# Tuning a minibinder against a Sphingomonas histidine phosphatase family protein

The target is a histidine phosphatase family protein from Sphingomonas.

Target sequence: MRVRSLTMFRHAKTEHDSPSGRDFDRVLAERGRRDATRMGDEFRALGLSWDLVLSSPARRAAQTANLAGLDPVYDERIYDASTGYLLAIVQETPSSVRRLMLVGHNPGFEQLAAMLAGLPLDMATGTAVELVLPVDDWAAVGKERGTLARMLRPKELG

Starting binder sequence: MSVEEELKKAVEEAQKRVDEVYLSKDASKKEKKEAKKAYKLAIFILDQYYLEQGNLDGLIDYGDYYKKYIENETPELRKNRKLIFGDD

All structures and mutation effects described here come from computer predictions, and none has been measured.

## The binder's helices

Tighter or looser binding after K32L?

Tighter, in the prediction. Neither lysine nor leucine keeps a steady contact with the target from this spot in the binder's second helix, so the effect is presumably indirect. Elsewhere, binder Q48 and Y62 gain hydrogen bonds to target R145 and E110, and binder K67 forms a salt bridge with target D80. This variant becomes the template, the best design so far, on which the next mutation is made.

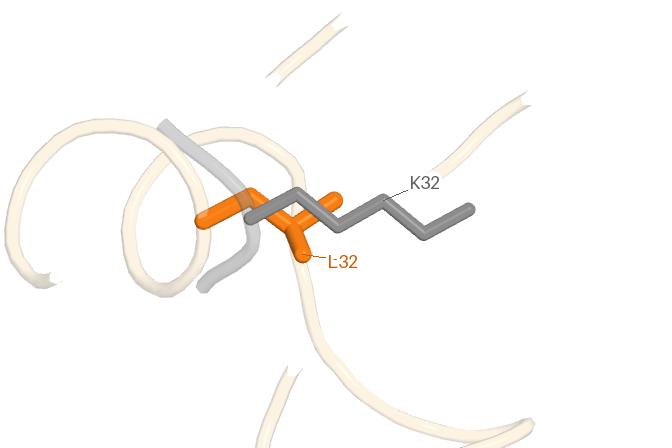
K32L, with the old side chain gray and the new one orange; target residues, blue in these close-ups, are too distant to appear. These views use one predicted model apiece and draw its polar contacts as dashes; some don't hold up in repeat predictions, and the text doesn't count them.

Is the binder worse after D47N than the template is?

No, it is predicted to bind better. In the second helix, aspartate hydrogen-bonds to target Q111 and rests against M115, while asparagine keeps only the M115 contact. Binder D61 gains hydrogen bonds to target T83 and Q111 but loses one to S82, and binder Q48 loses its bonds to the target. A neutral side chain of the same size may sit more comfortably beside the greasy methionine. D47N joins the template.

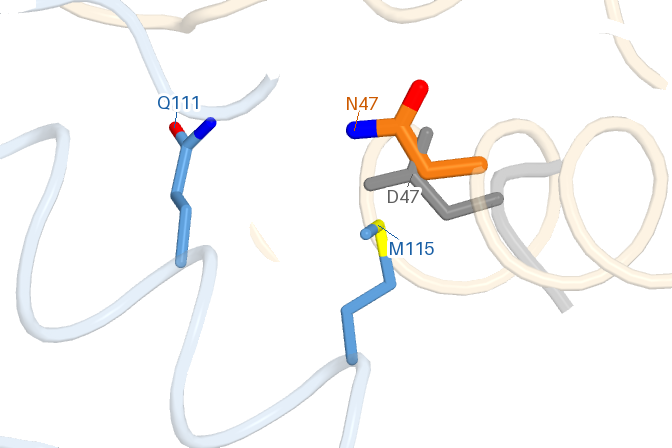
D47N beside target Q111 and M115.

What do Q48M and L83A together mean for binding?

Enhanced binding is predicted. Glutamine 48 only grazes target A114, M115 and G118, whereas the flexible, nonpolar methionine settles against M115 and G118. Position 83, in the binder's fourth helix, has no lasting target contact before or after. Better packing at 48 is a plausible explanation, but neither mutation is tried alone. Both are carried forward.

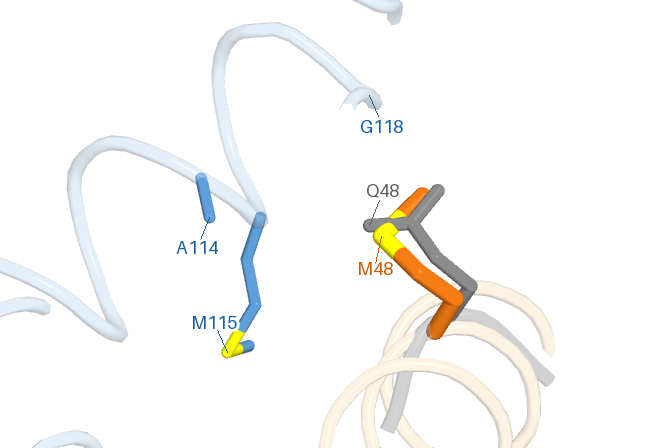
Q48M with target A114, M115 and G118.

## The loop around binder D61 and the helix before it

Is the D61Y variant a stronger binder?

No, it is predicted to be far weaker. Aspartate in this binder loop touches target S82 and hydrogen-bonds to T83, including its backbone. Tyrosine lies against S82, T83 and G84 without making those bonds, which suggests that a bulky ring cannot replace well-placed polar contacts here. The template keeps D61.

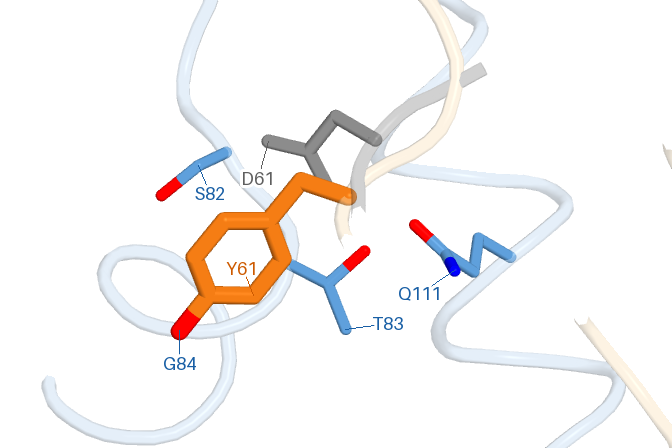
D61Y near target S82, T83, G84 and Q111.

If F44V were made, would binding suffer?

Yes, it would be expected to suffer. From the binder's second helix, phenylalanine covers target A114 and the loop residues G118, L119 and P120. Valine reaches only A114, probably leaving much of this nonpolar patch uncovered. The backbone hydrogen bond from binder D87 to target R26 also disappears. F44 stays.

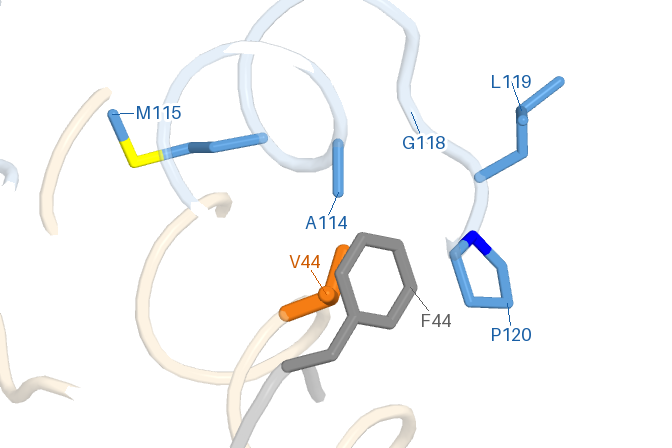
F44V against target A114, M115 and G118 to P120.

Does binding tighten or loosen with M48T and D61Q?

It loosens greatly in the prediction. Threonine 48 loses methionine's hold on target M115 and G118, while glutamine 61 preserves aspartate's contacts with S82 and T83. The lost packing is the more visible cause, but the longer, uncharged side chain at 61 could also contribute. Neither mutation is kept.

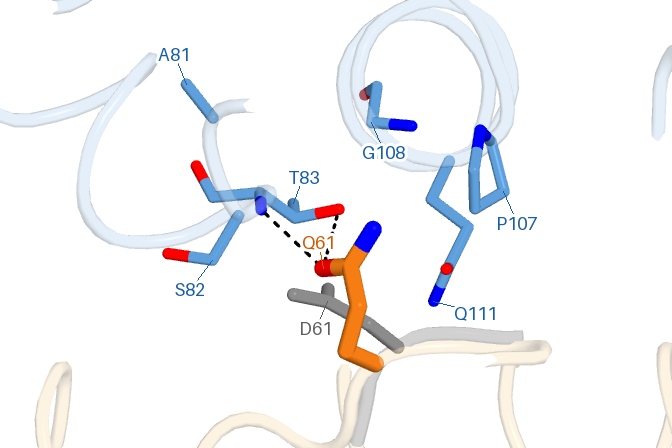
D61Q among target S82, T83, P107 and Q111.

Is a binder carrying L51I and K82N worse than the template?

Yes, its predicted binding is much worse. Leucine 51, in the second helix, touches target M115 and G142, and isoleucine retains only M115. In the fourth helix, binder residue 82 just brushes target H16 as either lysine or asparagine. Binder D87 also loses its backbone bond to target R26. This variant alone cannot divide the cost between the mutations, and both are dropped.

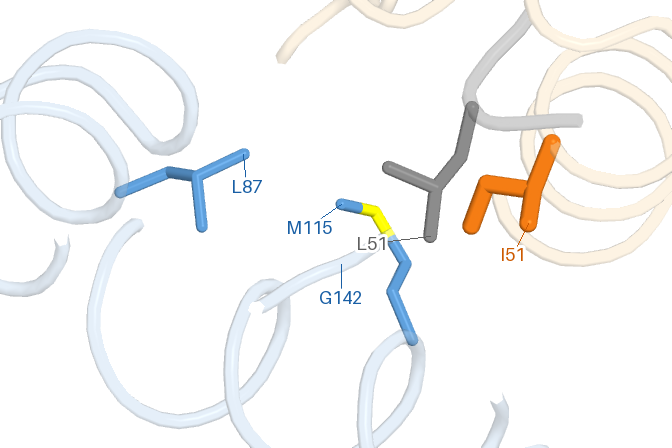
L51I with target L87, M115 and G142.

How does the pair I60T and Y62I affect binding?

It reduces predicted binding. Both binder loop positions keep their backbone hydrogen bonds to target Q111. Isoleucine 62 meets target P107 as tyrosine does and also leans on Q111, while binder R78 gains contact with target H16. Apart from the lost bond between binder D87 and target R26, the contacts offer little explanation. The template is unchanged.

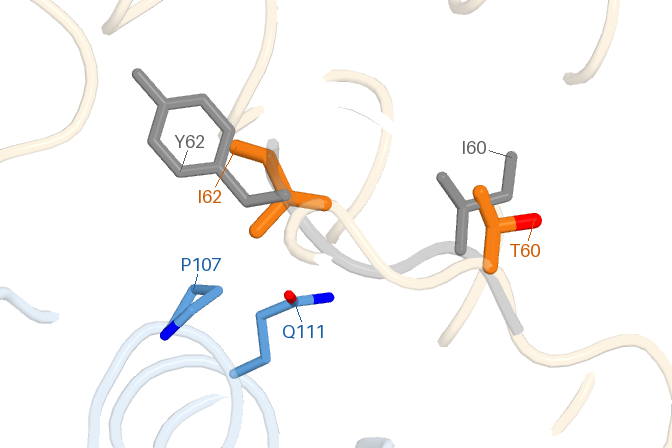
Y62I and I60T beside target P107 and Q111.

## The target surface from P107 to P120

Does F44M make a stronger binder?

No, a weaker one is predicted. Methionine reaches the same target residues as phenylalanine: A114, G118, L119 and P120. A flexible chain may fit them less snugly than a flat, rigid ring. At the binder's tail, D87 loses its backbone bond to target R26, and D88 loses packing with H11 and its bond to R60. Phenylalanine is retained.

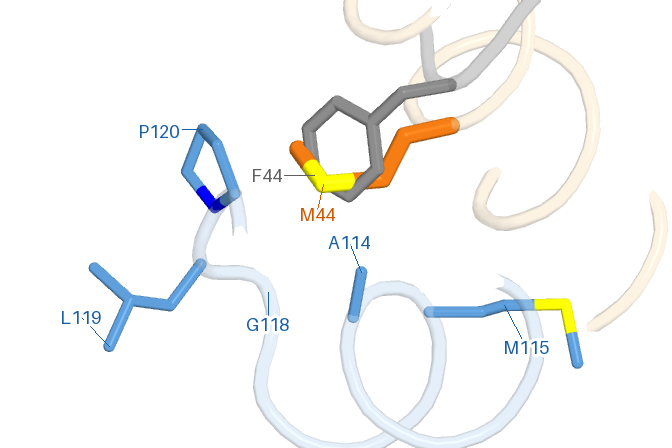
F44M over target A114, M115 and G118 to P120.

Would M48I with Y62L harm binding?

Yes, severely, according to the prediction. Isoleucine 48 still touches target M115 but loses G118, perhaps because it is shorter and more branched than methionine. Leucine 62 keeps tyrosine's contact with target P107 and the backbone bond to Q111, and also rests against Q111. Either mutation could contribute to the drop, and neither is adopted.

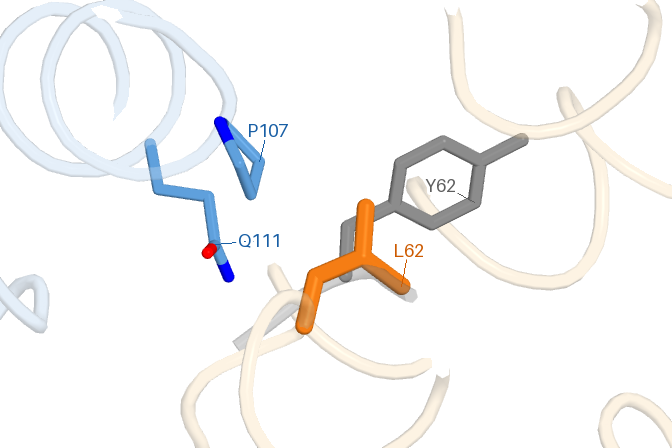
Y62L next to target P107 and Q111.

Tighter or looser binding when M48I is paired with Y62M?

Looser, as modelled. Isoleucine 48 again misses target G118, while methionine 62 reproduces tyrosine's contacts with P107 and Q111. Binder D88 slips away from target H105 and N106. The drop is smaller than in the previous variant, so alongside I48, methionine appears better tolerated at 62 than leucine. The template keeps M48 and Y62.

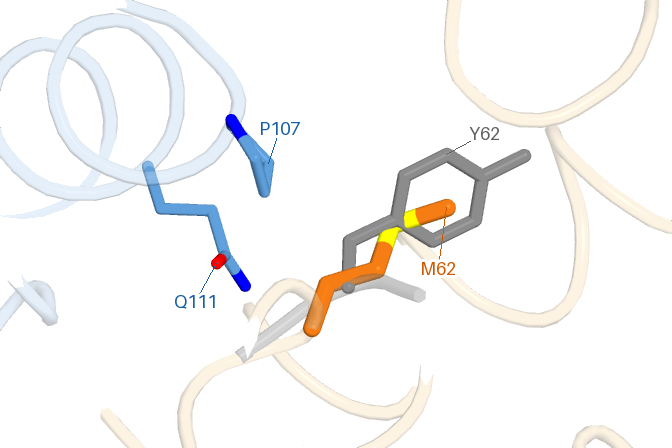
Y62M next to target P107 and Q111.

## The binder's second helix around target M115

Does L51I alone leave the binder worse than the template?

Yes, it is predicted to bind worse. Isoleucine holds on to target M115 but loses leucine's contact with G142, possibly because it branches closer to the backbone. The decline is milder than with L51I and K82N together, suggesting that K82N adds a cost in that pair. L51 remains.

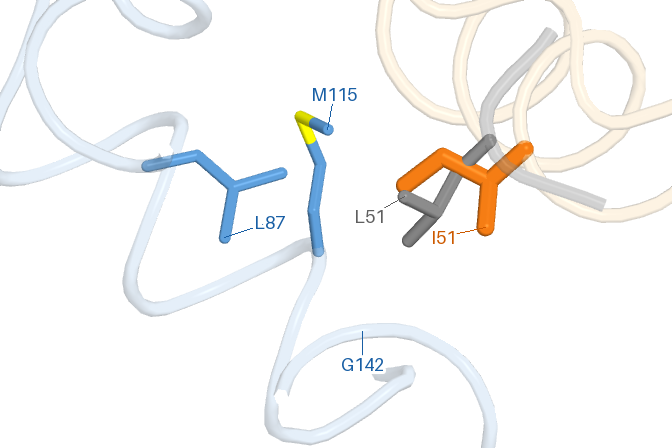
L51I alone, with target L87, M115 and G142.

What is the binding consequence of N47S?

Predicted binding is greatly reduced. Serine touches target M115 as asparagine does, but the whole binder shifts. Binder I60 loses its backbone bond to target Q111, and binder D61 loses its contacts with S82 and the T83 backbone. New packing by binder I43 and I60 does not compensate. Serine may be too small to hold the helix in position, and N47 stays.

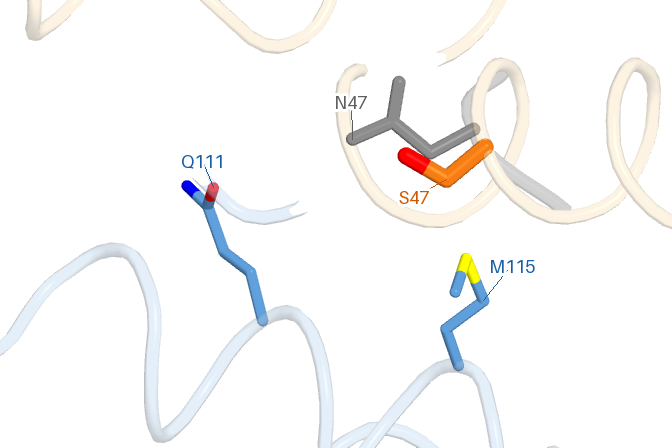
N47S beside target Q111 and M115.

Is the L51Y variant a stronger binder?

No, it is expected to be weaker. Tyrosine keeps leucine's contacts with target M115 and G142 and adds a hydrogen bond to the G142 backbone. However, binder N47 loses touch with M115, so the larger ring may disturb the neighbouring fit. An extra hydrogen bond need not improve a design. The template retains leucine.

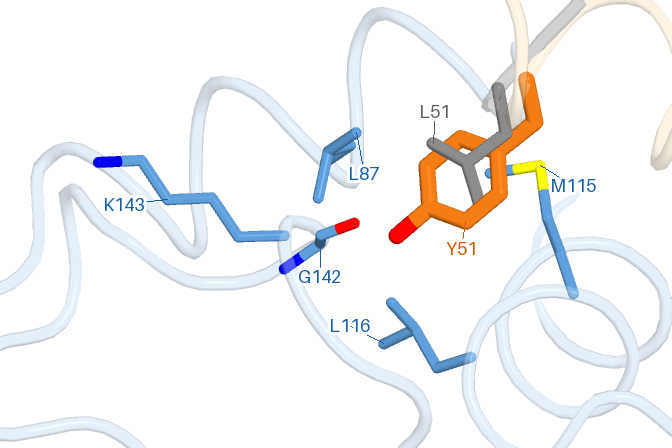
L51Y among target L87, M115, L116, G142 and K143.

Would binding suffer with F44I?

Yes, a large loss is predicted. Isoleucine meets target A114 and P120 but gives up phenylalanine's contacts with G118 and L119. The binder's tail also loses contacts with target R26 and H105. Incomplete coverage probably matters, though it does not explain why isoleucine fares worse than the smaller valine. The mutation is discarded.

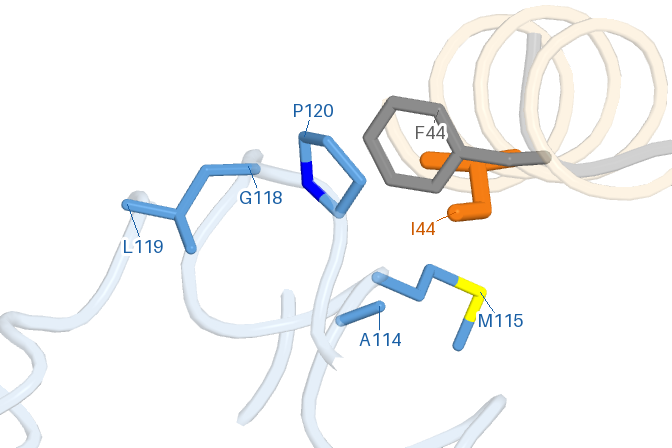
F44I facing target A114, M115 and G118 to P120.

Does F44N tighten or loosen binding?

It loosens predicted binding sharply. Asparagine touches target A114 and hydrogen-bonds to the M115 backbone, but abandons G118, L119 and P120. A small polar amide seems a poor substitute for a ring on this nonpolar surface. The template again keeps F44.

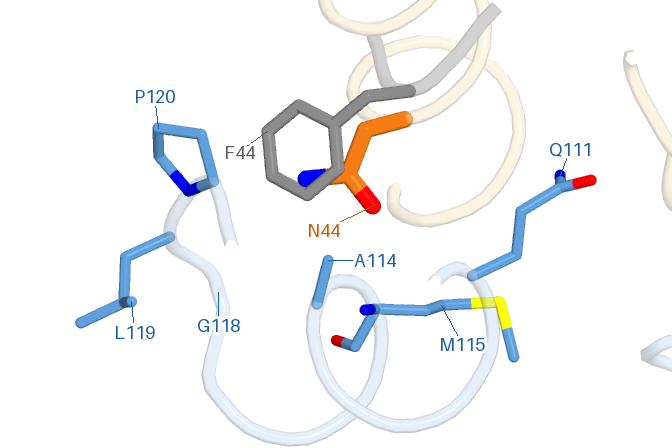
F44N near target Q111, A114, M115 and G118 to P120.

Is the binder worse than the template after L41F and F44K?

Yes, it is predicted to be far worse. In the template, L41 only skims target P120, while F44 covers the patch from A114 to P120. The variant has no reliably predicted binding arrangement, so its contacts cannot be read. A charge on that nonpolar patch is a plausible problem, but the added bulk at 41 may matter too. Neither mutation is kept.

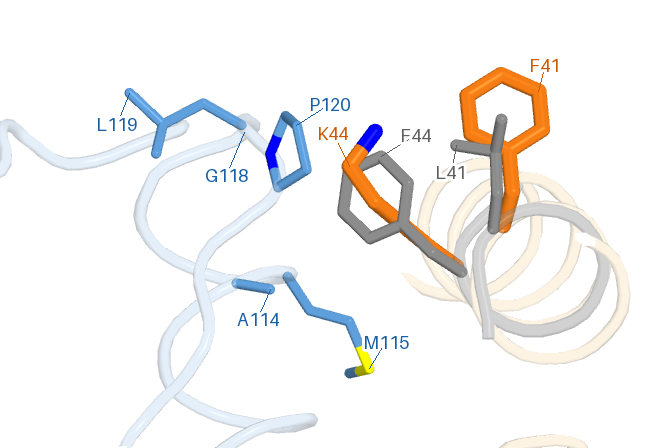
F44K and L41F with target A114, M115 and G118 to P120.

What does M48E do to binding?

It reduces predicted binding substantially. Glutamate forms a salt bridge with target R145 but gives up methionine's packing against M115 and G118. Binder D61 and R78 also gain hydrogen bonds, to target Q111 and H16. The polar gains apparently cannot repay the lost nonpolar contact, and M48 stays.

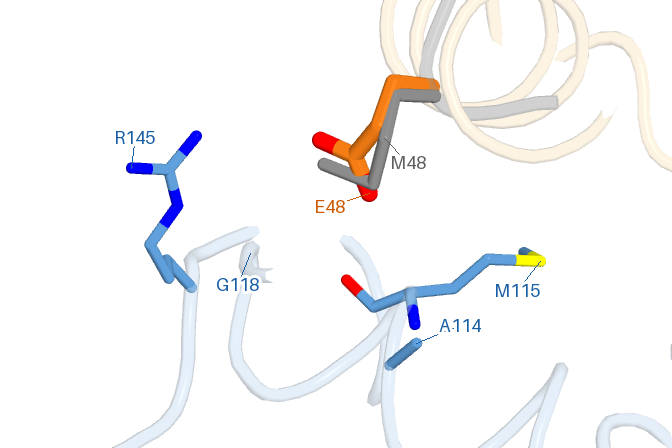
M48E with target A114, M115, G118 and R145.

## What the target wants from a binder

The best design carries K32L, D47N, Q48M and L83A. It is predicted to bind far better than the starting binder, with a confidently modelled interface.

Final binder sequence: MSVEEELKKAVEEAQKRVDEVYLSKDASKKELKEAKKAYKLAIFILNMYYLEQGNLDGLIDYGDYYKKYIENETPELRKNRKAIFGDD

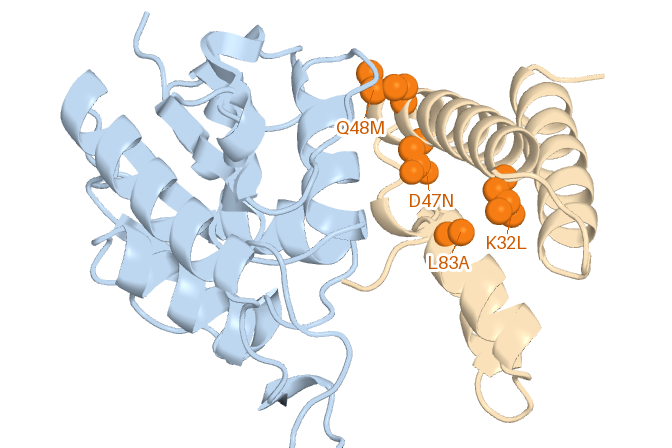
The final complex, with the target pale blue, the binder pale orange and side chains that differ from the start as orange spheres.

The predictions favor a closely fitted, mostly nonpolar face on the binder's second helix. That means a phenylalanine ring at 44 over target A114 and G118 to P120, a long methionine at 48 against M115 and G118, and leucine at 51 touching M115 and G142. At 47, neutral asparagine is preferred to both charged aspartate and smaller serine.

In the following binder loop, the predictions favor aspartate over tyrosine at 61, where it bonds to target T83. I60 and Y62 hold target Q111 through their backbones, though their side chains are changed only in paired mutations. Other contacts are never mutated, so their importance is less certain. Binder K40 forms salt bridges with target E110 and D122, binder L56 and L59 meet target L87 and M115, and the acidic binder tail, D87 and D88, engages target R10, H11, H16 and R26.

The predictions argue against smaller or polar residues at binder position 44, a negative charge at 48, and isoleucine or tyrosine at 51. Above all, they discourage trading well-fitted nonpolar contact around target M115 for an extra hydrogen bond or salt bridge.